Editing a minibinder against GcrA

The target was a Roseobacteraceae protein annotated as the GcrA cell cycle regulator, possibly just one domain of it. The site comprised the helices and loops near its N-terminus.

Target sequence: MTGTVSRDDVWRHVVAELLAKGFTVTEISDAIGIHSEAIEAARQDLPTGASPLRALPYVDRAAHRASGQPGAVWFSDPGSSRVSALWFVCPCGCGAVSRITVGMEHKPHMAGPSWRWNGSTNEPTLHPSVHQRDCGWHGWLRDGYWERC

Starting binder, 83 residues: NPLSPEEQGEVYRLAKRLLKKAKRMIKSLRKEVKKSKKMSKRKREVFLNILEILEELAEENRYSVTVLINIIAVLDYLAYIIQ

Predicted complex (target, then binder):
Amino acid sequence: MTGTVSRDDVWRHVVAELLAKGFTVTEISDAIGIHSEAIEAARQDLPTGASPLRALPYVDRAAHRASGQPGAVWFSDPGSSRVSALWFVCPCGCGAVSRITVGMEHKPHMAGPSWRWNGSTNEPTLHPSVHQRDCGWHGWLRDGYWERC
Amino acid sequence: NPLSPEEQGEVYRLAKRLLKKAKRMIKSLRKEVKKSKKMSKRKREVFLNILEILEELAEENRYSVTVLINIIAVLDYLAYIIQ
């Protein structure tokens, strides 16, 4: 399943919040004309993508790929380089793995997009924010945590 | 496939416009819900809470064009059924 937000996902969120506020399934159904079955399904639908979320660091590519852990990071050449590739599992929980170019002090002078990086693999900070094209997750990586904005 | 920093700037500006539109729609719908003579007290409470929830969701997702577009679609539906 993709992490793409749909109209149904918005409705599921609204219904879940109404239920948490103490409105009944019947009251919600009567007001907005949605069948009780759809409302019950939304009761079971939980928000995805914790915030803040620990960017768990991995030193091993295979372990990072196998983890599937939302927000997990792996730097492919961190030790000697002013420029590295940061691999991360999308913080939203969609399962996508993205790769971005990062560099210390200044954005790398390379073709394509890049981010300024504090040089830490354990508590990475990037500038600017990260905005995932497919799922729409948008947030900061700061001091080793993904923070939705 | 993150957006480039330059693409993020463009998306940010669009998202700001969509957020403003969503907030205007919510404000207008709140007025319609409060003024409606056809709506029971409980139904009115449900709608007012829906609008509050959507406003909060829009703020939490102020930089997501996809979320804001779908919030606007829900607001369009609410405008239709409230009339």

Initially, binder helices 2 and 3 lay across this site, while the opening loop and helix 1 reached a second patch around target W115 and H131. All structures and binding outcomes here came from prediction, and none was measured. Each mutant was made from and compared with the parent sequence, meaning the best design so far.

The first mutant was L3E/N70D. Binder L3 had a backbone hydrogen bond to target H131, and binder N70 bonded to the backbone of target V5 and R7. Predicted binding was about the same, so the parent sequence stayed. The pose shifted and those bonds disappeared, although D70 remained against target S6 and R7, where opposite charges may have compensated.

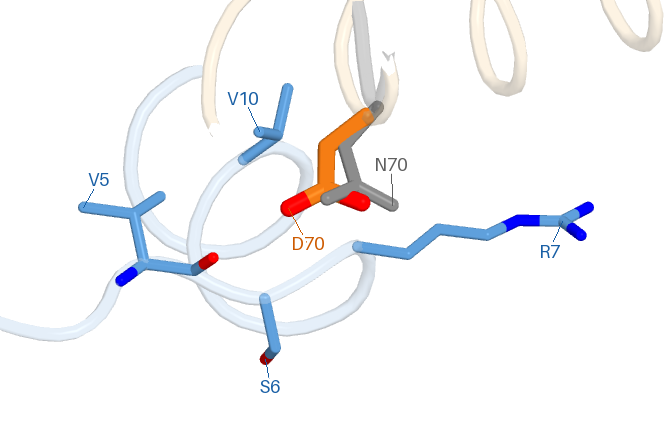
N70D near target V5, S6, R7 and V10, with the old binder laid onto the new pose (old side chain gray, new orange, target blue). Here and below, any dashes link polar atoms that lie close in one sampled model; the description keeps to bonds found in a majority of the models.

In P5M/K43Y, the original proline touched target P113 and P128, and the lysine touched target A31. The modelled interaction hardly changed, and neither edit was kept. M5 found no lasting partner, while Y43 hydrogen-bonded to the backbone of target D30. Loss and gain may have cancelled.

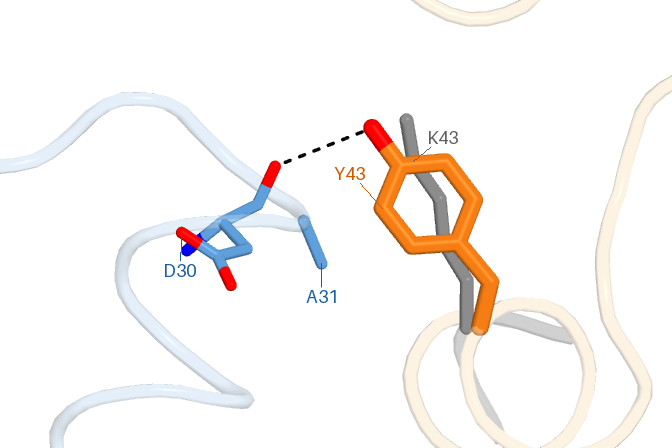
K43Y beside target D30 and A31, with the old binder superposed on the new pose.

L57F/E60F replaced a leucine resting on target H13 and a glutamate grazing target C149. This mutant tied in silico and was set aside. F57 still met target H13 and F60 reached target R148, so the rings apparently added little.

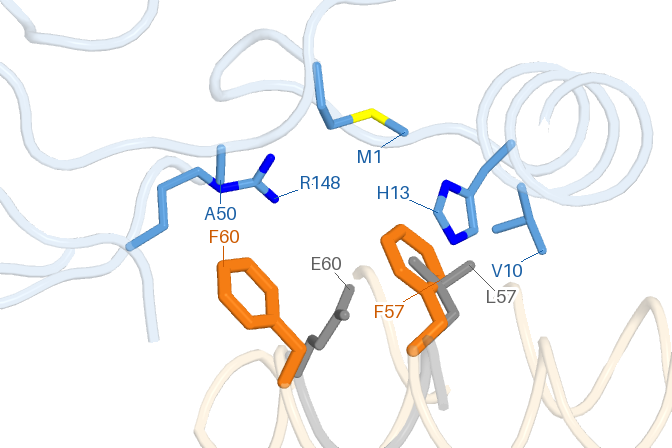
L57F/E60F with target M1, V10, H13 and R148.

Next came P2Y/V46K. Binder P2 sat among target F88, S98, I100 and W115, and binder V46 against target F23 and A31. The pair was predicted to impair binding severely and was dropped. The binder could no longer be placed reliably. Putting a charge against nonpolar residues was a plausible cause, though the tyrosine could also have contributed.

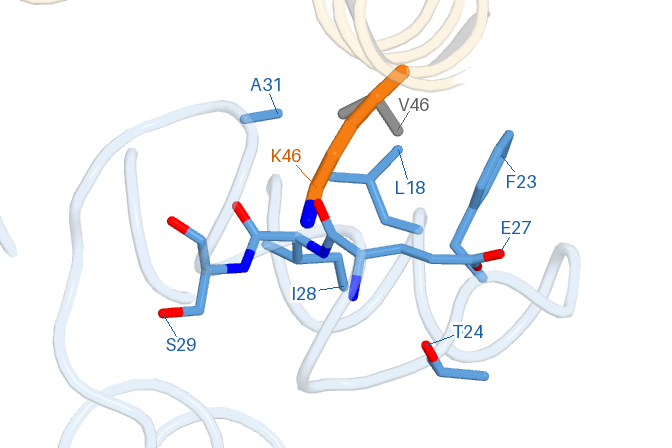
V46K laid onto the earlier pose, near target L18, F23, E27, I28 and A31.

V46W/L78M changed the same valine, along with a leucine touching target W11. It underperformed badly in silico and was discarded. No dependable pose emerged. Tryptophan may have been too bulky for the space by target F23, but its effect could not be separated from the methionine's.

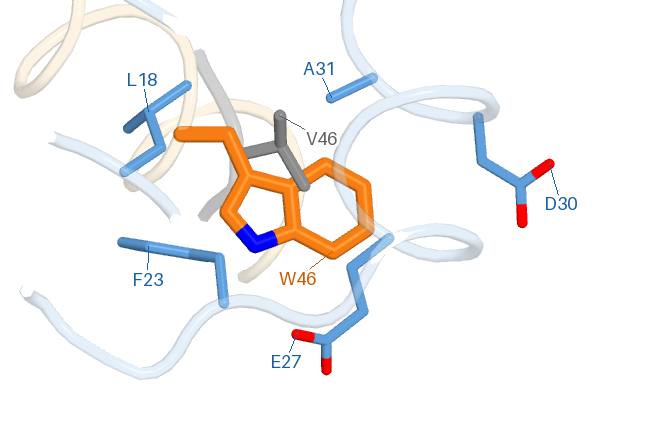
V46W with target L18, F23, E27, D30 and A31.

P2N/I81V altered the proline in the second patch and an isoleucine lying on target I32. Predicted binding held level, leaving the parent sequence in place. N2 retained only target W115, neighbouring binder residues lost contacts, and V81 merely brushed target A31. Neither original side chain seemed essential.

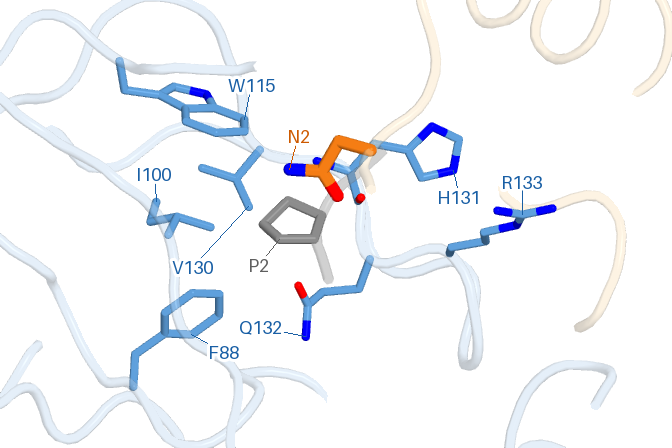
P2N with target F88, I100, W115, H131 and R133.

In S4G/K43R, the serine had contacted target P113 and the lysine target A31. The mutant performed much like the parent sequence in silico and was not adopted. G4 made only glancing contact, and R43 hydrogen-bonded to the backbone of target A31. As with tyrosine, an extra bond from this position brought no evident benefit.

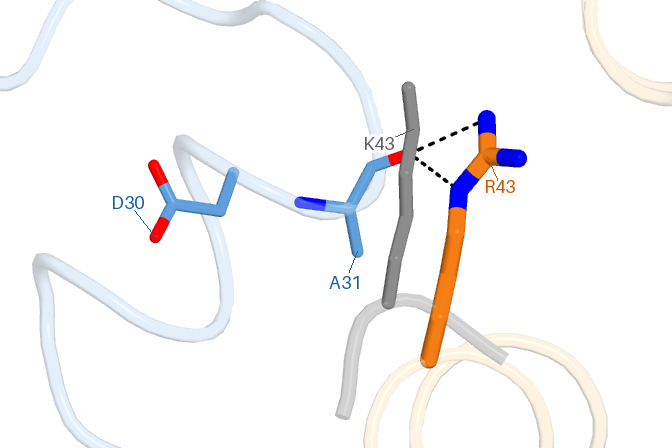
K43R next to target D30 and A31.

T66N/A73G fell in binder helix 3, where the threonine touched target V5 and the alanine target R7. The modelled interaction got stronger, and this became the parent sequence. N66 added a hydrogen bond to the backbone of target V5. G73 scarcely reached target R7, which gained a hydrogen bond from binder N70 and contact with binder V74. The new backbone bond, more room for the arginine, or both could have accounted for the gain.

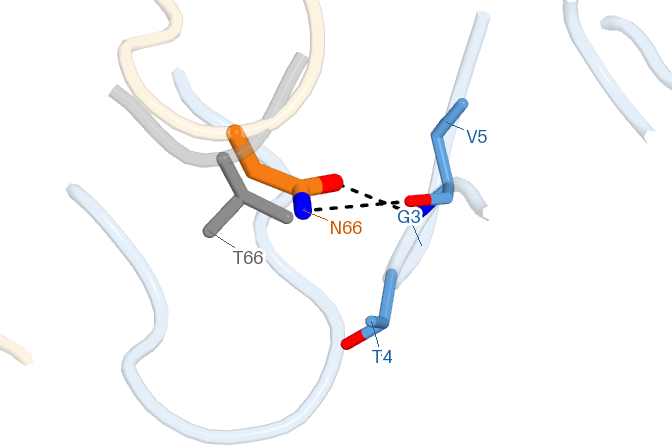
T66N alongside target G3, T4 and V5.

Q8Y/V67T replaced a glutamine that bonded to target S129 and touched H131, and a valine against target M1 and V5. There was no appreciable change in predicted binding, and the edits were left behind. Y8 had no persistent contact, while T67 kept target V5. Once again, contacts at the second patch appeared expendable.

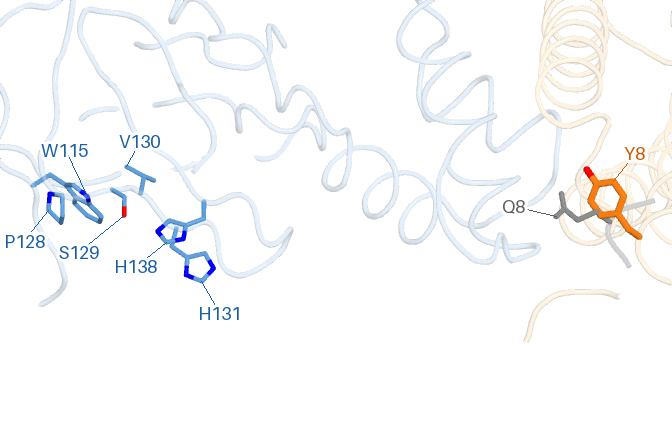
Q8Y with target W115, P128, S129 and H131.

Before N49K/V74H, the asparagine lay against target K21 and F23, and the valine against target R7, V10 and W11. The modelled interaction got weaker, so the parent sequence stood. K49 traded target K21 for L18, H74 lost target R7, and binder N66 let go of target V5. Repulsion between the lysines, or a polar ring on a hydrophobic surface, may have been responsible.

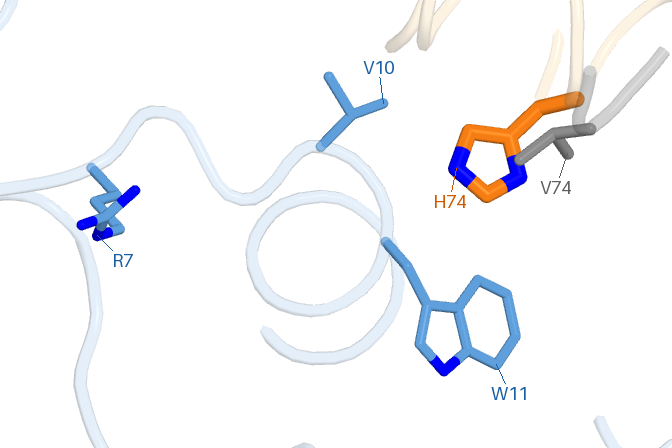
V74H among target R7, V10 and W11.

R42Y/L54W changed an arginine that lay on target F23 and formed a salt bridge with target E27, plus a leucine touching target V14. This mutant heavily underperformed in silico and was rejected. With no trustworthy pose, the cause remained uncertain, but tyrosine could not have supplied the salt bridge and tryptophan may have crowded the helices apart.

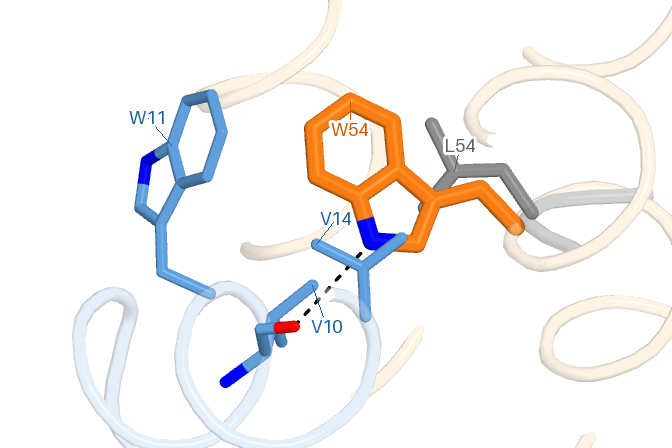
L54W with target V10, W11 and V14.

S4E/I53R involved the serine beside target P113 and an isoleucine nestled among target V14, E17, L18 and K21. The edits were predicted to impair binding and were not retained. E4 hydrogen-bonded to target S114, but R53 lost target L18 and K21, and binder N70 lost a bond to target R7. Poorer hydrophobic packing at position 53 seemed the likelier cause.

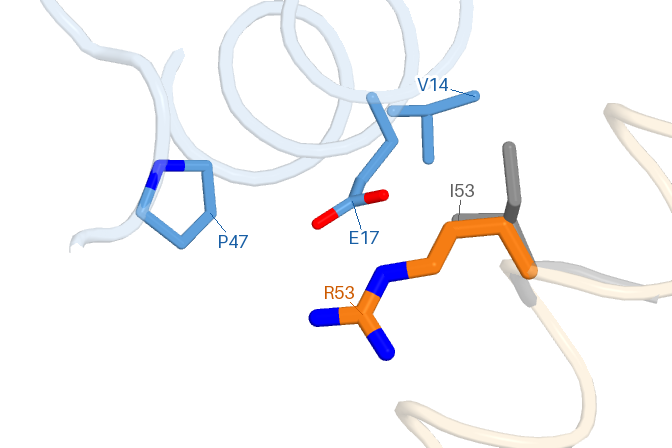
I53R near target V14, E17 and P47, with the old binder overlaid on the new pose.

V46F/Y77E replaced the valine against target F23 and A31, and a tyrosine that touched target W11 and bonded to the backbone of target I32. It outperformed the parent sequence in silico and took its place. F46 spread across target L18, F23, I28, A31 and I32, while E77 formed a salt bridge with target R7 and a hydrogen bond to target W11. Phenylalanine perhaps filled a hollow that suited neither charged lysine nor larger tryptophan, but the glutamate could equally have driven the gain.

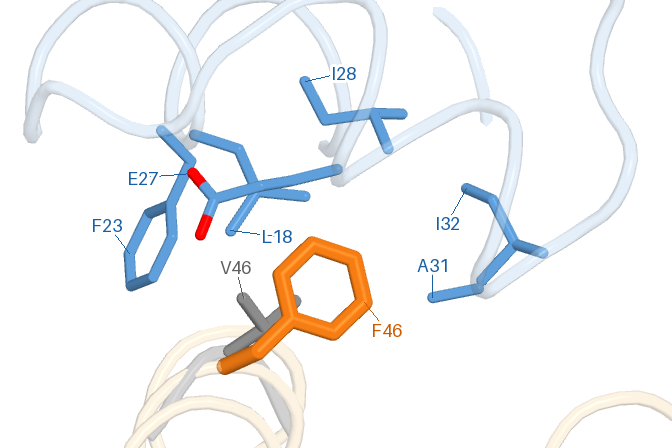
V46F among target L18, F23, I28, A31 and I32, with the old binder aligned to the new pose.

In L57M/G73I, the leucine had touched target M1 and H13, and the glycine had only skimmed target R7. The modelled interaction was essentially unchanged, and neither edit went forward. M57 additionally reached target V10, and I73 met target R7 as binder V74 lost it. This tolerance of isoleucine argued against a strict need for glycine at 73.

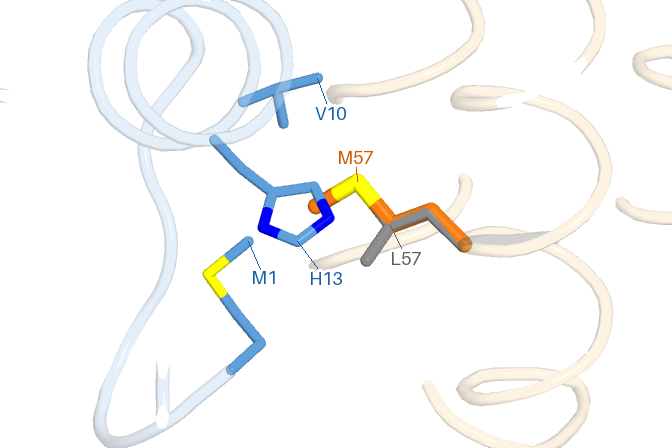
L57M with target M1, V10 and H13, the old binder placed on the new pose.

I50S/I53E changed neighbouring isoleucines on binder helix 2. Both touched target V14 and L18, and the second also met target E17 and K21. The modelled interaction got much weaker, and the mutant was dropped. S50 made only faint contact, and E53 formed a salt bridge with target K21 but sat near the like charge of target E17. Lost hydrophobic packing and repulsion probably outweighed that bridge.

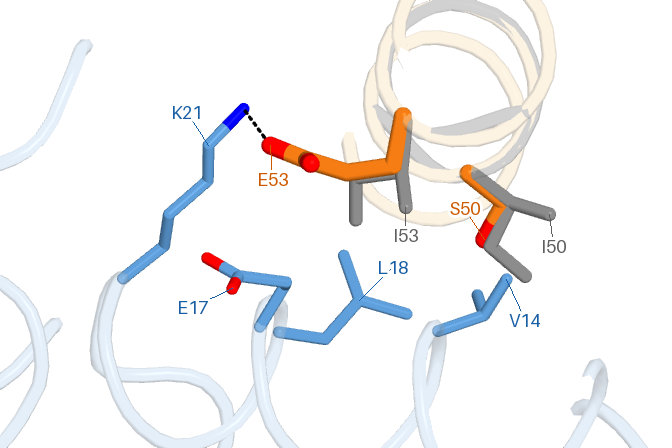
I50S/I53E facing target V14, E17, L18 and K21, with the old binder superposed on the new pose.

R42K/L78V exchanged the arginine at target F23 and E27, and a leucine that by now only grazed target W11. The pair was predicted to impair binding greatly, and the parent sequence remained. Yet K42 preserved both the packing and the salt bridge, and V78 rested on target W11. The contacts did not explain this result.

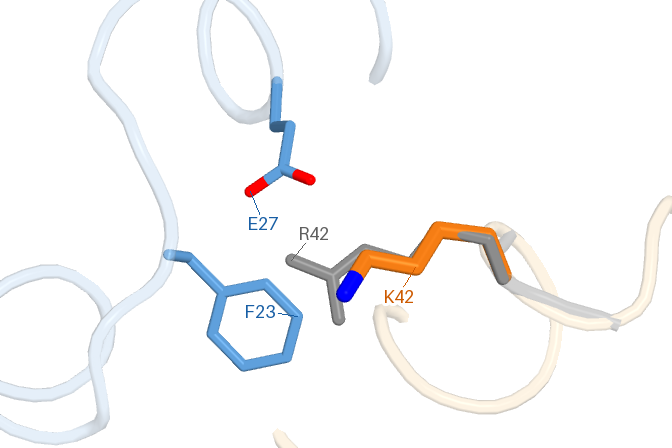
R42K beside target F23 and E27, with the old binder laid onto the new pose.

R42Q/I53T edited that same arginine and the isoleucine among target V14, E17, L18 and K21. It underperformed by a wide margin in silico and was not kept. Q42 had no stable partner, and T53 hydrogen-bonded to target K21 but lost target L18. The missing salt bridge and reduced packing were both plausible causes, and new contacts at the second patch did not make up the loss.

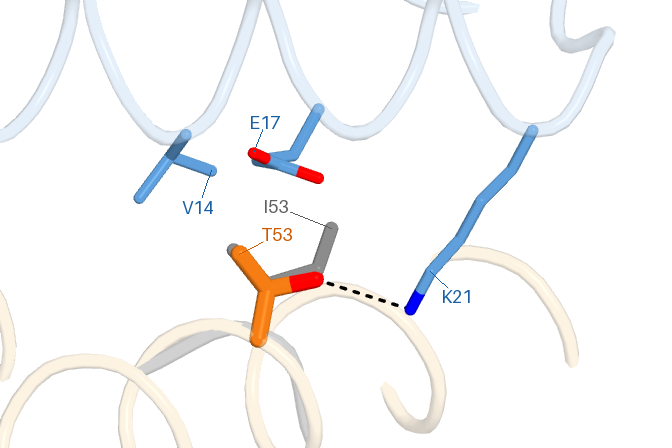
I53T with target V14, E17 and K21, the old binder overlaid on the new pose.

The best design overall was V46F/T66N/A73G/Y77E, which far outperformed the start in silico. Its confidently predicted interface ran along binder helices 2 and 3.

Final sequence: NPLSPEEQGEVYRLAKRLLKKAKRMIKSLRKEVKKSKKMSKRKREFFLNILEILEELAEENRYSVNVLINIIGVLDELAYIIQ

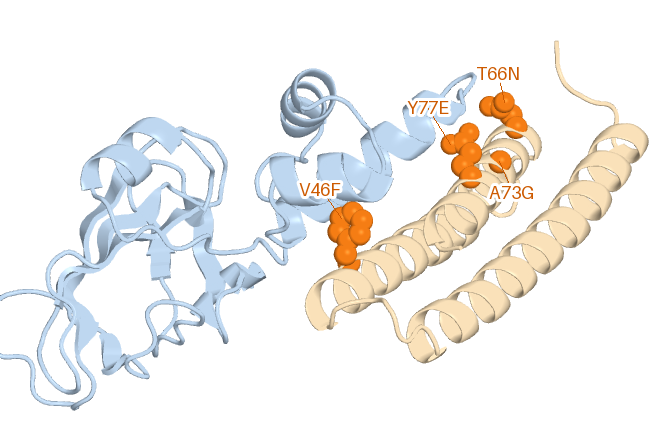
The final complex, with the target pale blue, the binder pale orange and side chains differing from the start as orange spheres.

The predictions favored a hydrophobic core against the target's N-terminal helices, although paired edits left each individual preference an inference. That core had phenylalanine at binder position 46 among target L18, F23, I28, A31 and I32, isoleucines at 50 and 53 over target V14 and L18, leucine at 54 on target V14, and valine at 74 against target V10 and W11. Around it, they favored polar side chains with specific partners: asparagine at 66 for the backbone of target V5, glutamate at 77 for target R7 and W11, and arginine at 42 for target E27. Binder N70 also bonded to the target backbone, though aspartate was tolerated there.

Binder positions 43 and 57 accepted substitutions without predicted benefit, and contacts at the second patch seemed to matter little. The changes to avoid were those found in mutants with weaker predicted binding: charged or polar side chains at 46, 50, 53 or 74, tryptophan at 46 or 54, lysine at 49 beside target K21, and even conservative replacements of binder R42 and L78 together.